The target was a bacterial protein containing a DUF1828 domain, a domain of unknown function. The site addressed here combined a helical surface, bearing both hydrophobic and charged side chains, with a short loop and the C-terminal tail. The binder was an antibody Fv, numbered sequentially along VH and VL rather than by an antibody scheme. All structures and outcomes described here came from model predictions, and none was measured experimentally.

Target sequence: MICTTIISKVGFECFPIGEGLLRIISPFTYGNDGEHVGAFIQQISDGSYKISDQGDTLLNMEARGITLNQRQLDILRSVLAHEGVELNERGEILKWAREESELEQAISDIIRASILASNGKLSSKSAITMGN

Starting design: VH: QVQLQQSDAELVKPGASVKISCKASGYNLTEDIAHWVKQKPEQGLEWIGYIYAEYGLIKYNEKFKGKATLTADKSSSTAYMQLNSLTSEDSAVYFCKMENGDYWGQGTTLTVSS VL: DIVMTQSQKFMSTSLGNRVSVTCKASQNVGNFVAWFQQKPGQSPKTLIYSASTRASGVPDRFTGSGSGTDFTLTINNVQSEDLAEYFCQQDLSSYLTFGGGTKLEIK

In silico complex, binder last:
């Protein structure tokens, strides 16, 4: 599993951080001056891959004062499923890939989903507070 | 700038159906979550459900499943709630409310009279 | 599901006084409680969210407190325009529920 064969988009960085584990950093950020949106690629023993944000998006939202209640988390999970990614009980945005040829699209899906979640359309307001 | 305009009061017979509208100006409500709330005199507020039209997501309070049907139209920025098989228990003021911001419709009074 | 109980249906007070409207949740809802004001013939208006945060444009004389199961809306220096019904609401769960309301009358 080699970075140069997985992603070739301008502005993306990829580096190994462990056995069977890659870190992807996109050119997009959480907000104007925030951390870069990224992903982790974990190779699984059966030859498949887990692509996830390892919970970074929800954690970043919390650091910005945005905490989703259970109702809002349920809505976000449904929105992310519509976008082809999962939100698990640990707060990870994730997708599975069967083979290496699927990784570039999966990375794109995770990055796009993370940006969608963080942009405030499902911000952590009470049912009646504003999200602008 | 954002205003939610609901349809006019309705007087209907038991057993009929009614469709209440909620039109947003200054904002396309299908890009946000629209809630519907029922208010009977002396009984307070009950949440009916929501629609998030952009993603095709609809959720109902179990009490209102089969009674209420939520739809929306993106081109007109309008949410709709249809109430079926009306009885006197459905007589109430109905509000639409957007998830984001403190934006409420003015309310639609429904009277079911024999 | 989660029942929000406002034990006082009516309260009466005089201008300038301090009143407290209480709300009890049937289970722990953390700080996921909002308070609404509804004046006669009008739509509800958000006063407090997250138990203690005032919504934009709400006067300082409105304060919210509490967490878990017991919540209080306090109105200091009551004004004539505070004649309204006040509702609490939880939004922790997927099904939103409201308290039964407390009508404030001003003598």
């Amino acid at each position: 599993m080699i970075c140069t064969t997985i992603i070739s988009k301008v502005g993306f960085e990829c580096f190994p951080i462990g056995e069977g584990l890659l870190r992807i950093i996109s050119p997009f950020t959480y907000g104007n001056d925030g951390e870069h949106v990224g992903a982790f690629i974990q190779q699984i023993s059966d030859g498949s891959y887990k692509i996830s944000d390892q919970g970074d998006t929800l954690l970043n939202m919390e650091a910005r004062g945005i905490t989703l209640n259970q109702r809002q988390l349920d809505i976000l999970r449904s929105v992310l499923a519509h976008e082809g990614v999962e939100l698990n009980e640990r707060g990870e945005i994730l997708k599975w890939a069967r083979e290496e040829s699927e990784l570039e699209q999966a990375i794109s899906d995770i990055i796009r989903a993370s940006i969608l979640a963080s942009n405030g359309k499902l911000s952590s307001k009470s049912a009646i507070t504003m999200g602008n | 700038q954002v205003q939610l305009q609901q349809s006019d009061a309705e007087l209907v017979k038991p057993g009929a159906s009614v469709k209440i509208s909620c039109k947003a100006s200054g904002y396309n409500l299908t890009e946000d979550i629209a809630h519907w709330v029922k208010q009977k005199p002396e009984q307070g507020l009950e949440w009916i459900g929501y629609i998030y039209a952009e993603y095709g997501l609809i959720k109902y309070n179990e009490k209102f499943k089969g009674k209420a049907t939520l739809t929306a139209d993106k081109s007109s920025s309008t949410a709709y709630m249809q109430l079926n098989s009306l009885t006197s228990e459905d007589s109430a003021v109905y509000f639409c409310k957007m998830e984001n911001g403190d934006y409420w419709g003015q309310g639609t009074t429904l009277t079911v009279s024999s | 599901d989660i029942v929000m109980t406002q034990s006082q249906k009516f309260m009466s007070t005089s201008l300038g006084n301090r009143v407290s409207v209480t709300c009890k949740a049937s289970q722990n809802v953390g700080n996921f409680v909002a308070w609404f004001q509804q004046k006669p013939g009008q739509s509800p208006k958000t006063l407090i969210y997250s138990a203690s945060t005032r919504a934009s444009g709400v006067p300082d004389r409105f304060t919210g407190s509490g967490s878990g199961t017991d919540f209080t809306l306090t109105i200091n220096n009551v004004q004539s325009e505070d004649l309204a019904e006040y509702f609490c609401q939880q939004d922790l769960s997927s099904y939103l529920t409201f308290g039964g309301g407390t009508k404030l009358e001003i003598k």

In the starting model, VH Ile33, Tyr50, Tyr52, Tyr55 and Leu57 covered the target helix from Ile75 to His82. VH Glu99 and VL Asp91 formed salt bridges with target Arg71, while VL Phe32 lay against target Asn69. This design was the first running best.

The VH Y50L/L57K, VL Y49T/D91N variant was predicted to bind far more weakly than the running best. It had no reliable pose, so its contacts could not be read. Previously, VH Tyr50 and Leu57 had rested on target Ile75 and Ser78, VL Tyr49 on target Thr129, and VL Asp91 had engaged target Asn69 and Arg71. Shrinking aromatic side chains, adding a charge beside the helix and neutralizing an acid may all have contributed.

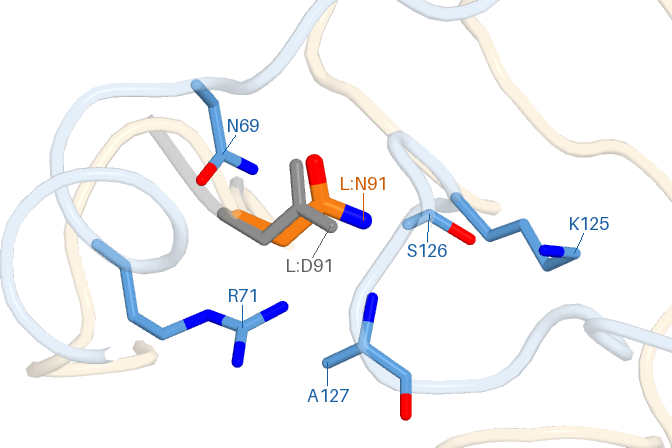
VL D91N, laid onto the earlier design's pose, is shown with target Asn69, Arg71 and Lys125 to Ala127, with the old side chain gray, the new one orange and target residues blue. Only one of the repeated predictions is pictured each time, with dashes for its possible hydrogen bonds; the text counts only contacts that most of the models share.

With VL L92N/S93V, the binder was expected to hold the target more strongly, and this became the running best. In CDR-L3, Leu92 had made a backbone hydrogen bond to target Arg71. Asn92 kept it and added bonds to the backbone of target Gln70, using both its main chain and its amide. VH Glu99 also gained a hydrogen bond to target Gln72. Since position 93 only grazed the target before and after, a better polar match at VL 92 was the likelier explanation, though the substitutions were not tested apart.

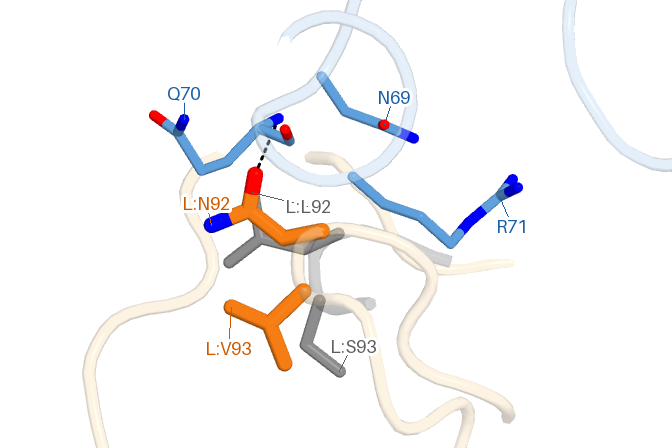
VL L92N/S93V is shown with target Asn69, Gln70 and Arg71.

In the model, VH Y52N/G101A, VL S56L/N92K left binding about the same, and the running best was kept. VH Asn52 retained the tyrosine's contact with target Ile75 but not Val79, and VH Ala101 lost the glycine's backbone bond to target Ile128. VL Leu56 lost a faint contact with the tail, while VL Lys92 kept only a backbone bond to target Gln70. The pose shifted, bringing VH Ile33, His35 and Tyr50 onto target Arg71, which may have offset the losses.

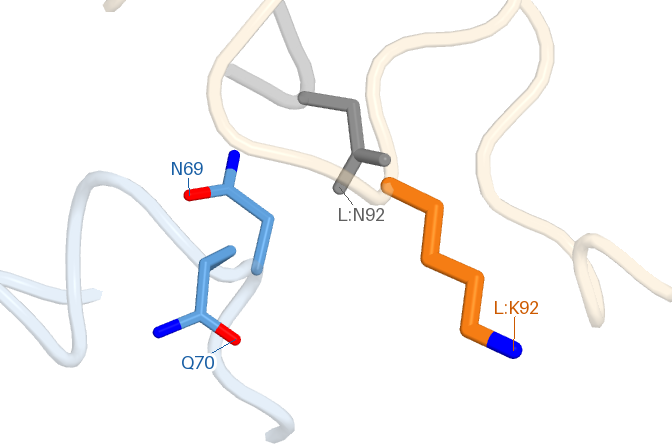
VL N92K is shown with target Asn69 and Gln70.

The effect of VH N100D, VL N92K was reduced predicted binding relative to the running best. In CDR-H3, Asn100 had hydrogen-bonded to target Ser124 and the backbone of Lys121, whereas Asp100 only brushed the target in a shifted pose. Aspartate lacks the amide that lets asparagine donate a hydrogen bond to a backbone carbonyl. VL Lys92 also lost the bonds to target Gln70, so the cost could not be assigned to either substitution alone.

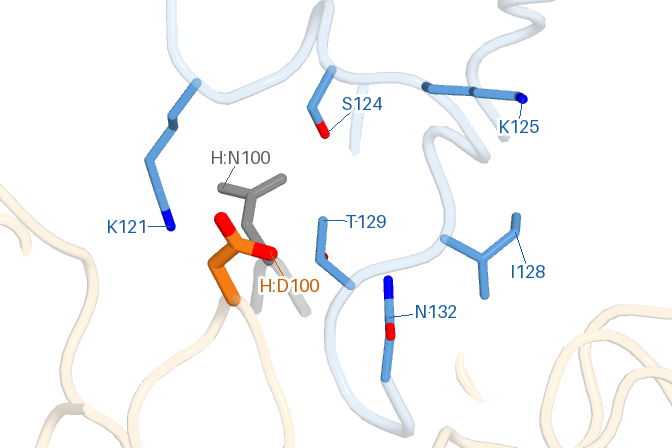
VH N100D is shown with target Lys121, Ser124, Lys125, Ile128 and Thr129.

Against the running best, the VH Y55S, VL A55Y variant was a weaker binder by prediction. VH Tyr55 in CDR-H2 had packed against target Val79, but serine made only glancing contacts along the helix. VL Tyr55 found no stable partner where alanine had grazed target Asn132. As the pose moved, VH Tyr50 left target Ile75 and VH Tyr52 left Val79, suggesting that the large ring at VH 55 had helped seat its neighbors.

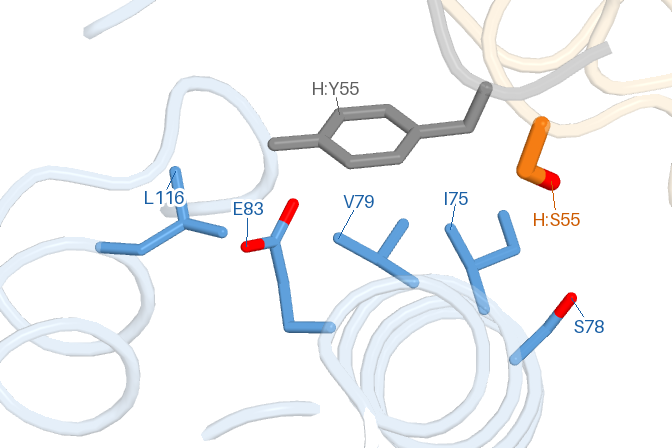
VH Y55S is shown with target Ile75, Ser78, Val79, Glu83 and Leu116.

Substituting VH I33S/Y55F/N100A, VL Y49F was predicted to weaken binding. VH Phe55 still covered target Val79 and also reached Leu116. However, VH Ser33 lost most of the isoleucine's contact with target Ile75, and VH Ala100 could not reproduce the asparagine's hydrogen bonds. The framework residue VL Phe49 lay on target Lys125, giving up the tyrosine's packing on Ile128 and Asn132 and its hydrogen bond to the latter. Those losses seemed a likelier cause than the change at VH 55.

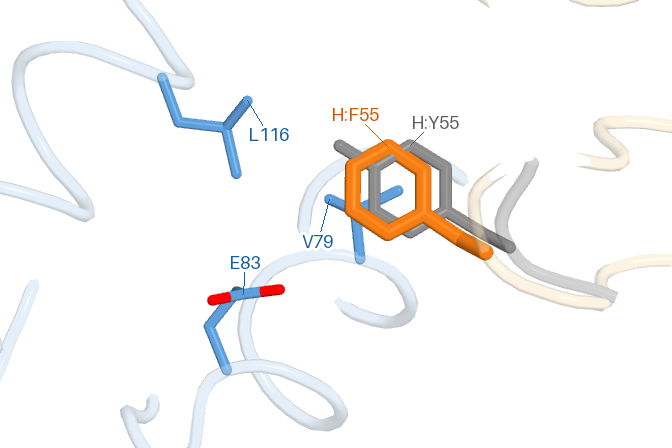
VH Y55F is shown with target Val79, Glu83 and Leu116.

VH E99G, VL F32W/V93S/S94N appeared in the model to leave the binder far worse at binding. Glycine at VH 99 removed the salt bridge to target Arg71 and the hydrogen bond to Gln72. The pose shifted, and VH Ile33 and Tyr52 lost their hold on target Ile75 and Val79. VL Trp32 widened the contact at target Asn69 to include Thr67 and Leu68, while VL Ser93 and Asn94 stayed marginal. Losing the glutamate, and admitting a flexible glycine into CDR-H3, probably outweighed any gain.

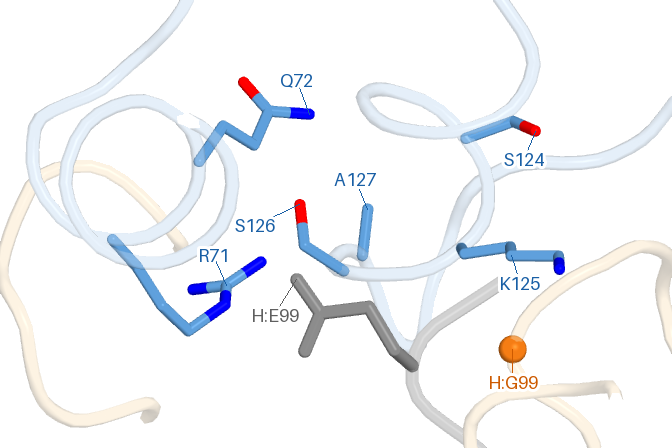
VH E99G is shown with target Arg71, Gln72 and Ser124 to Ala127.

Predicted binding for VH Y50W, VL D91T was comparable to the running best, which stayed in place. VH Trp50 covered target Ile75 as tyrosine had. VL Thr91 gave up the salt bridge to target Arg71, but its backbone bonded to Asn69 and Arg71, and it packed against Gly131. In the shifted pose, VL Asn92 lost its bonds to target Gln70 and VH Leu57 gained contact with Val79. The acid at VL 91 thus seemed replaceable, at least in this combination.

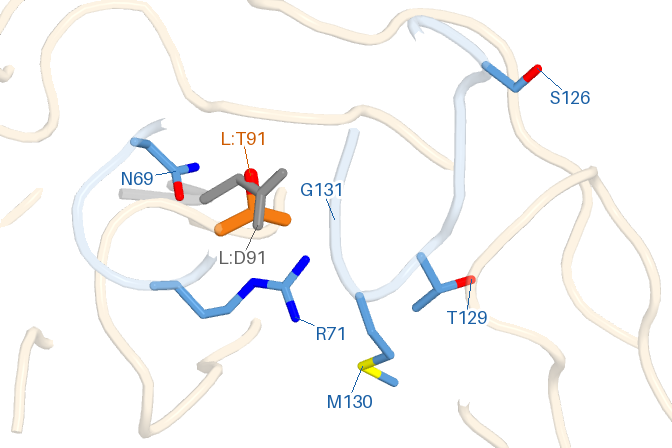
VL D91T is shown with target Asn69, Arg71 and Thr129 to Gly131.

The VL A55Q/Y95P variant was predicted to bind more tightly and became the running best, retaining VL L92N/S93V. Neither new residue made steady contact with the target. Ala55 in CDR-L2 had only grazed target Asn132, and Tyr95 in CDR-L3 had lacked a stable partner. The pose moved, but the contacts did not explain the gain. Proline is common at this position in kappa light chains and might have helped set the loop's shape.

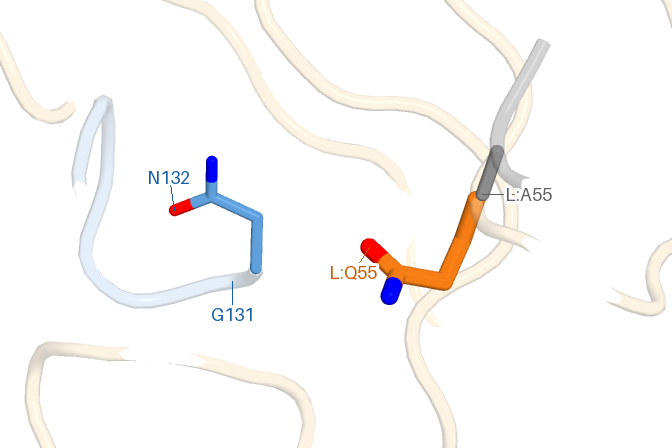
VL A55Q is shown with target Gly131 and Asn132.

With VH D32S/E99D, VL Y49L/N92T, the binder was expected to bind much less strongly. VH Asp99 kept a salt bridge to target Arg71 but lost the bond to Gln72, and the pose shifted. VH Ser32 largely lost the aspartate's contact with target Lys121, VL Leu49 lay on target Ser126 instead of Ile128, and VL Thr92 lost the bonds to target Gln70. Keeping the charge at VH 99 did not rescue this variant. Glutamate's extra length may have mattered, although the other losses offered competing explanations.

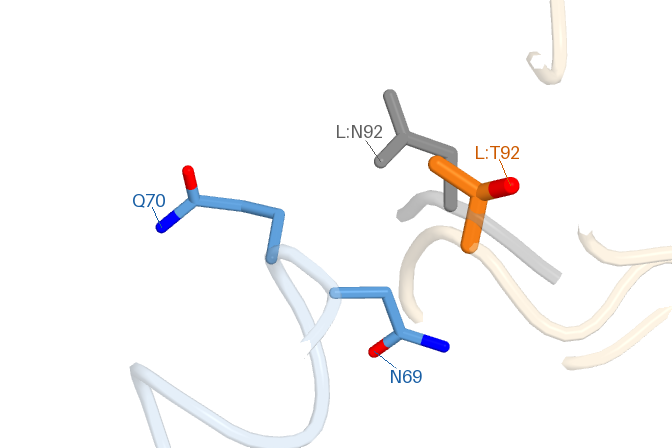
VL N92T is shown with target Asn69 and Gln70.

In the model, VH D32T, VL N92K made the binder worse at binding. Asp32 in CDR-H1 had rested against target Lys121, a suitable neighbor for an acid, whereas threonine made no lasting contact. VL Lys92 kept the backbone bond to target Arg71 but lost those to Gln70. VH Asn100 also left target Lys121 as the pose shifted, so both sides of the site may have loosened.

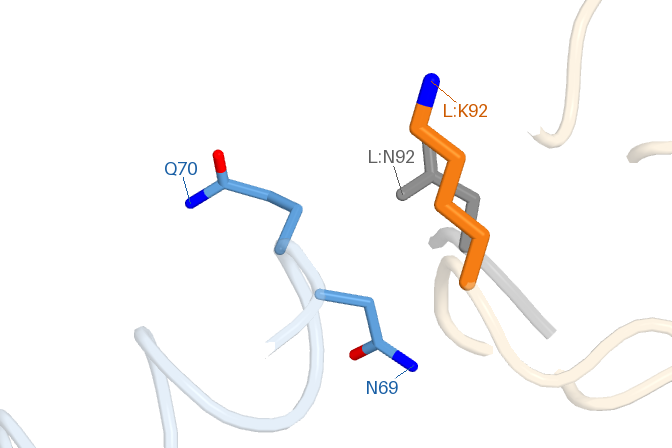
VL N92K is shown with target Asn69 and Gln70.

The effect of VH E99Y, VL S94Y was a large drop in predicted binding. VH Tyr99 lay against target Ala127, replacing the glutamate's polar contacts with Arg71 and Gln72. VL Tyr94 packed on target Arg71, which serine had hardly reached, but VH Ile33 and Tyr52 lost their contacts with target Ile75 and Val79. The same helix contacts had disappeared with glycine at VH 99, suggesting that the glutamate helped position the heavy chain.

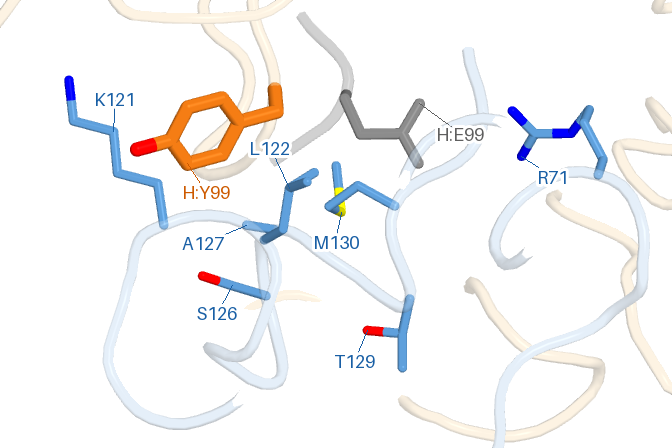
VH E99Y is shown with target Arg71, Lys121, Leu122 and Ala127.

Compared with the running best, VH H35L/Y50I/Y55H, VL Y49L was predicted to bind more weakly. VH Leu35 lost the histidine's faint contact with target Arg71, while VH Ile50 still reached target Ile75. VH His55 kept the tyrosine's contacts with target Val79 and Leu116 but not His82, and VL Leu49 no longer packed on target Ile128. The pose shifted, and replacing several rings with smaller side chains plausibly left both helix and tail less well covered.

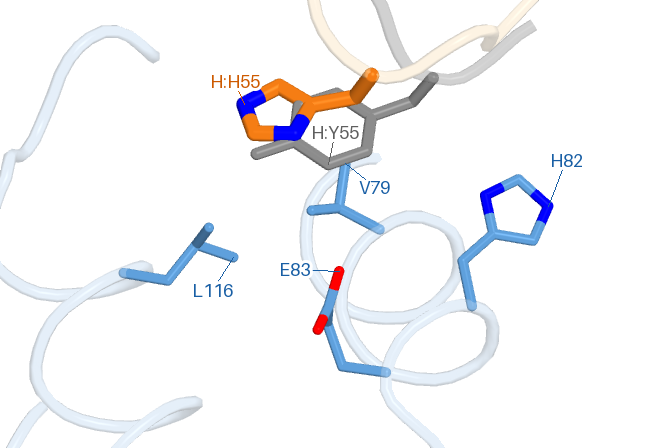
VH Y55H is shown with target Val79, His82, Glu83 and Leu116.

Substituting VH Y52L/E99Q/N100H, VL L96E was expected to weaken binding greatly. VH Gln99 reduced the salt bridge with target Arg71 to a hydrogen bond. VL Glu96 formed a new salt bridge to that arginine in place of leucine's packing, but the pose shifted. VH Leu52 lost the tyrosine's firm contact with target Ile75 and Val79, and VH His100 only skimmed target Lys121. An acid supplied from another position evidently could not compensate for these combined losses.

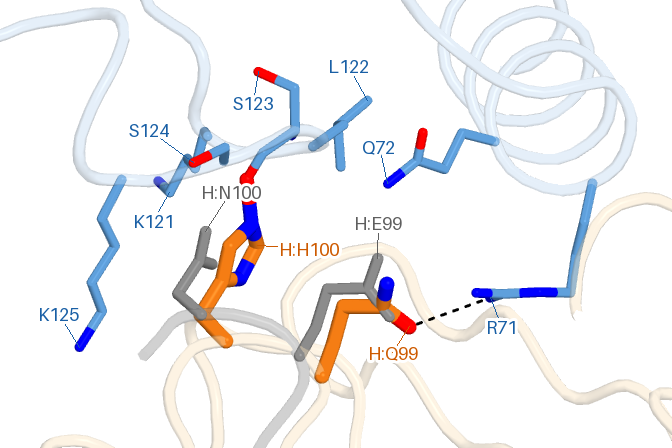
VH E99Q/N100H is shown with target Arg71, Gln72 and Lys121 to Lys125.

VL G30N/F32W/T53N/S94W left the binder better at binding in the model and became the running best. Where Ser94 had only grazed target Arg71, Trp94 packed against Arg71, Asp74 and Ile75 and hydrogen-bonded to Asp74. An indole suits such a mixed surface, offering a broad ring and a hydrogen-bond donor. Trp32 extended the phenylalanine's contact with target Asn69 to Thr67, while positions 30 and 53 remained without steady contacts. The tryptophans probably supplied the gain, though neither was tested alone. VH Glu99 lost its bond to target Gln72, suggesting that this bond was dispensable.

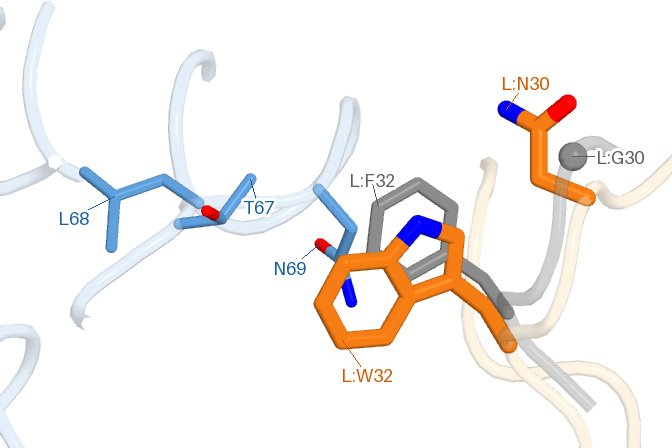
VL G30N/F32W is shown with target Thr67, Leu68 and Asn69.

This variant was the overall best, with a confidently modelled interface and far better predicted binding than the start. It carried VL G30N/F32W/T53N/A55Q/L92N/S93V/S94W/Y95P and an unchanged VH.

Final design: VH: QVQLQQSDAELVKPGASVKISCKASGYNLTEDIAHWVKQKPEQGLEWIGYIYAEYGLIKYNEKFKGKATLTADKSSSTAYMQLNSLTSEDSAVYFCKMENGDYWGQGTTLTVSS VL: DIVMTQSQKFMSTSLGNRVSVTCKASQNVNNWVAWFQQKPGQSPKTLIYSASNRQSGVPDRFTGSGSGTDFTLTINNVQSEDLAEYFCQQDNVWPLTFGGGTKLEIK

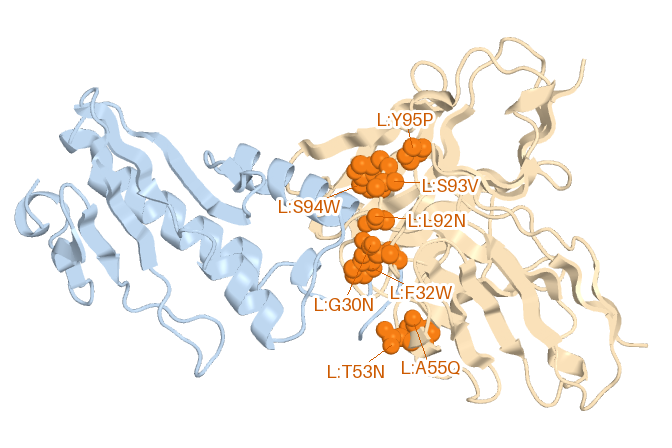
The whole final complex is shown with the target pale blue, the binder pale orange and the side chains that differ from the start as orange spheres.

Overall, the predictions favored a binder that surrounded target Arg71, with glutamate at VH 99 and VL Asp91, Trp94 and Leu96 alongside. Every variant replacing VH Glu99 was predicted to bind far worse, though each carried other substitutions. The target stretch from Thr67 to Gln70 was best served by a large ring at VL 32 and hydrogen bonds from VL Asn92. The helical patch at Ile75, Val79 and Leu116 favored hydrophobic cover from VH Ile33, Tyr52, Tyr55 and Leu57, with an aromatic residue at VH 50. Toward the tail, the preferred designs kept VH Asp32, VH Asn100 and VL Tyr49, while VH Lys97 and Glu99 bonded to the target backbone around Ile128. The predictions argued against replacing VH Glu99, thinning the cover over the helix, or giving up the polar contacts near target Gln70 and Lys121 without compensation.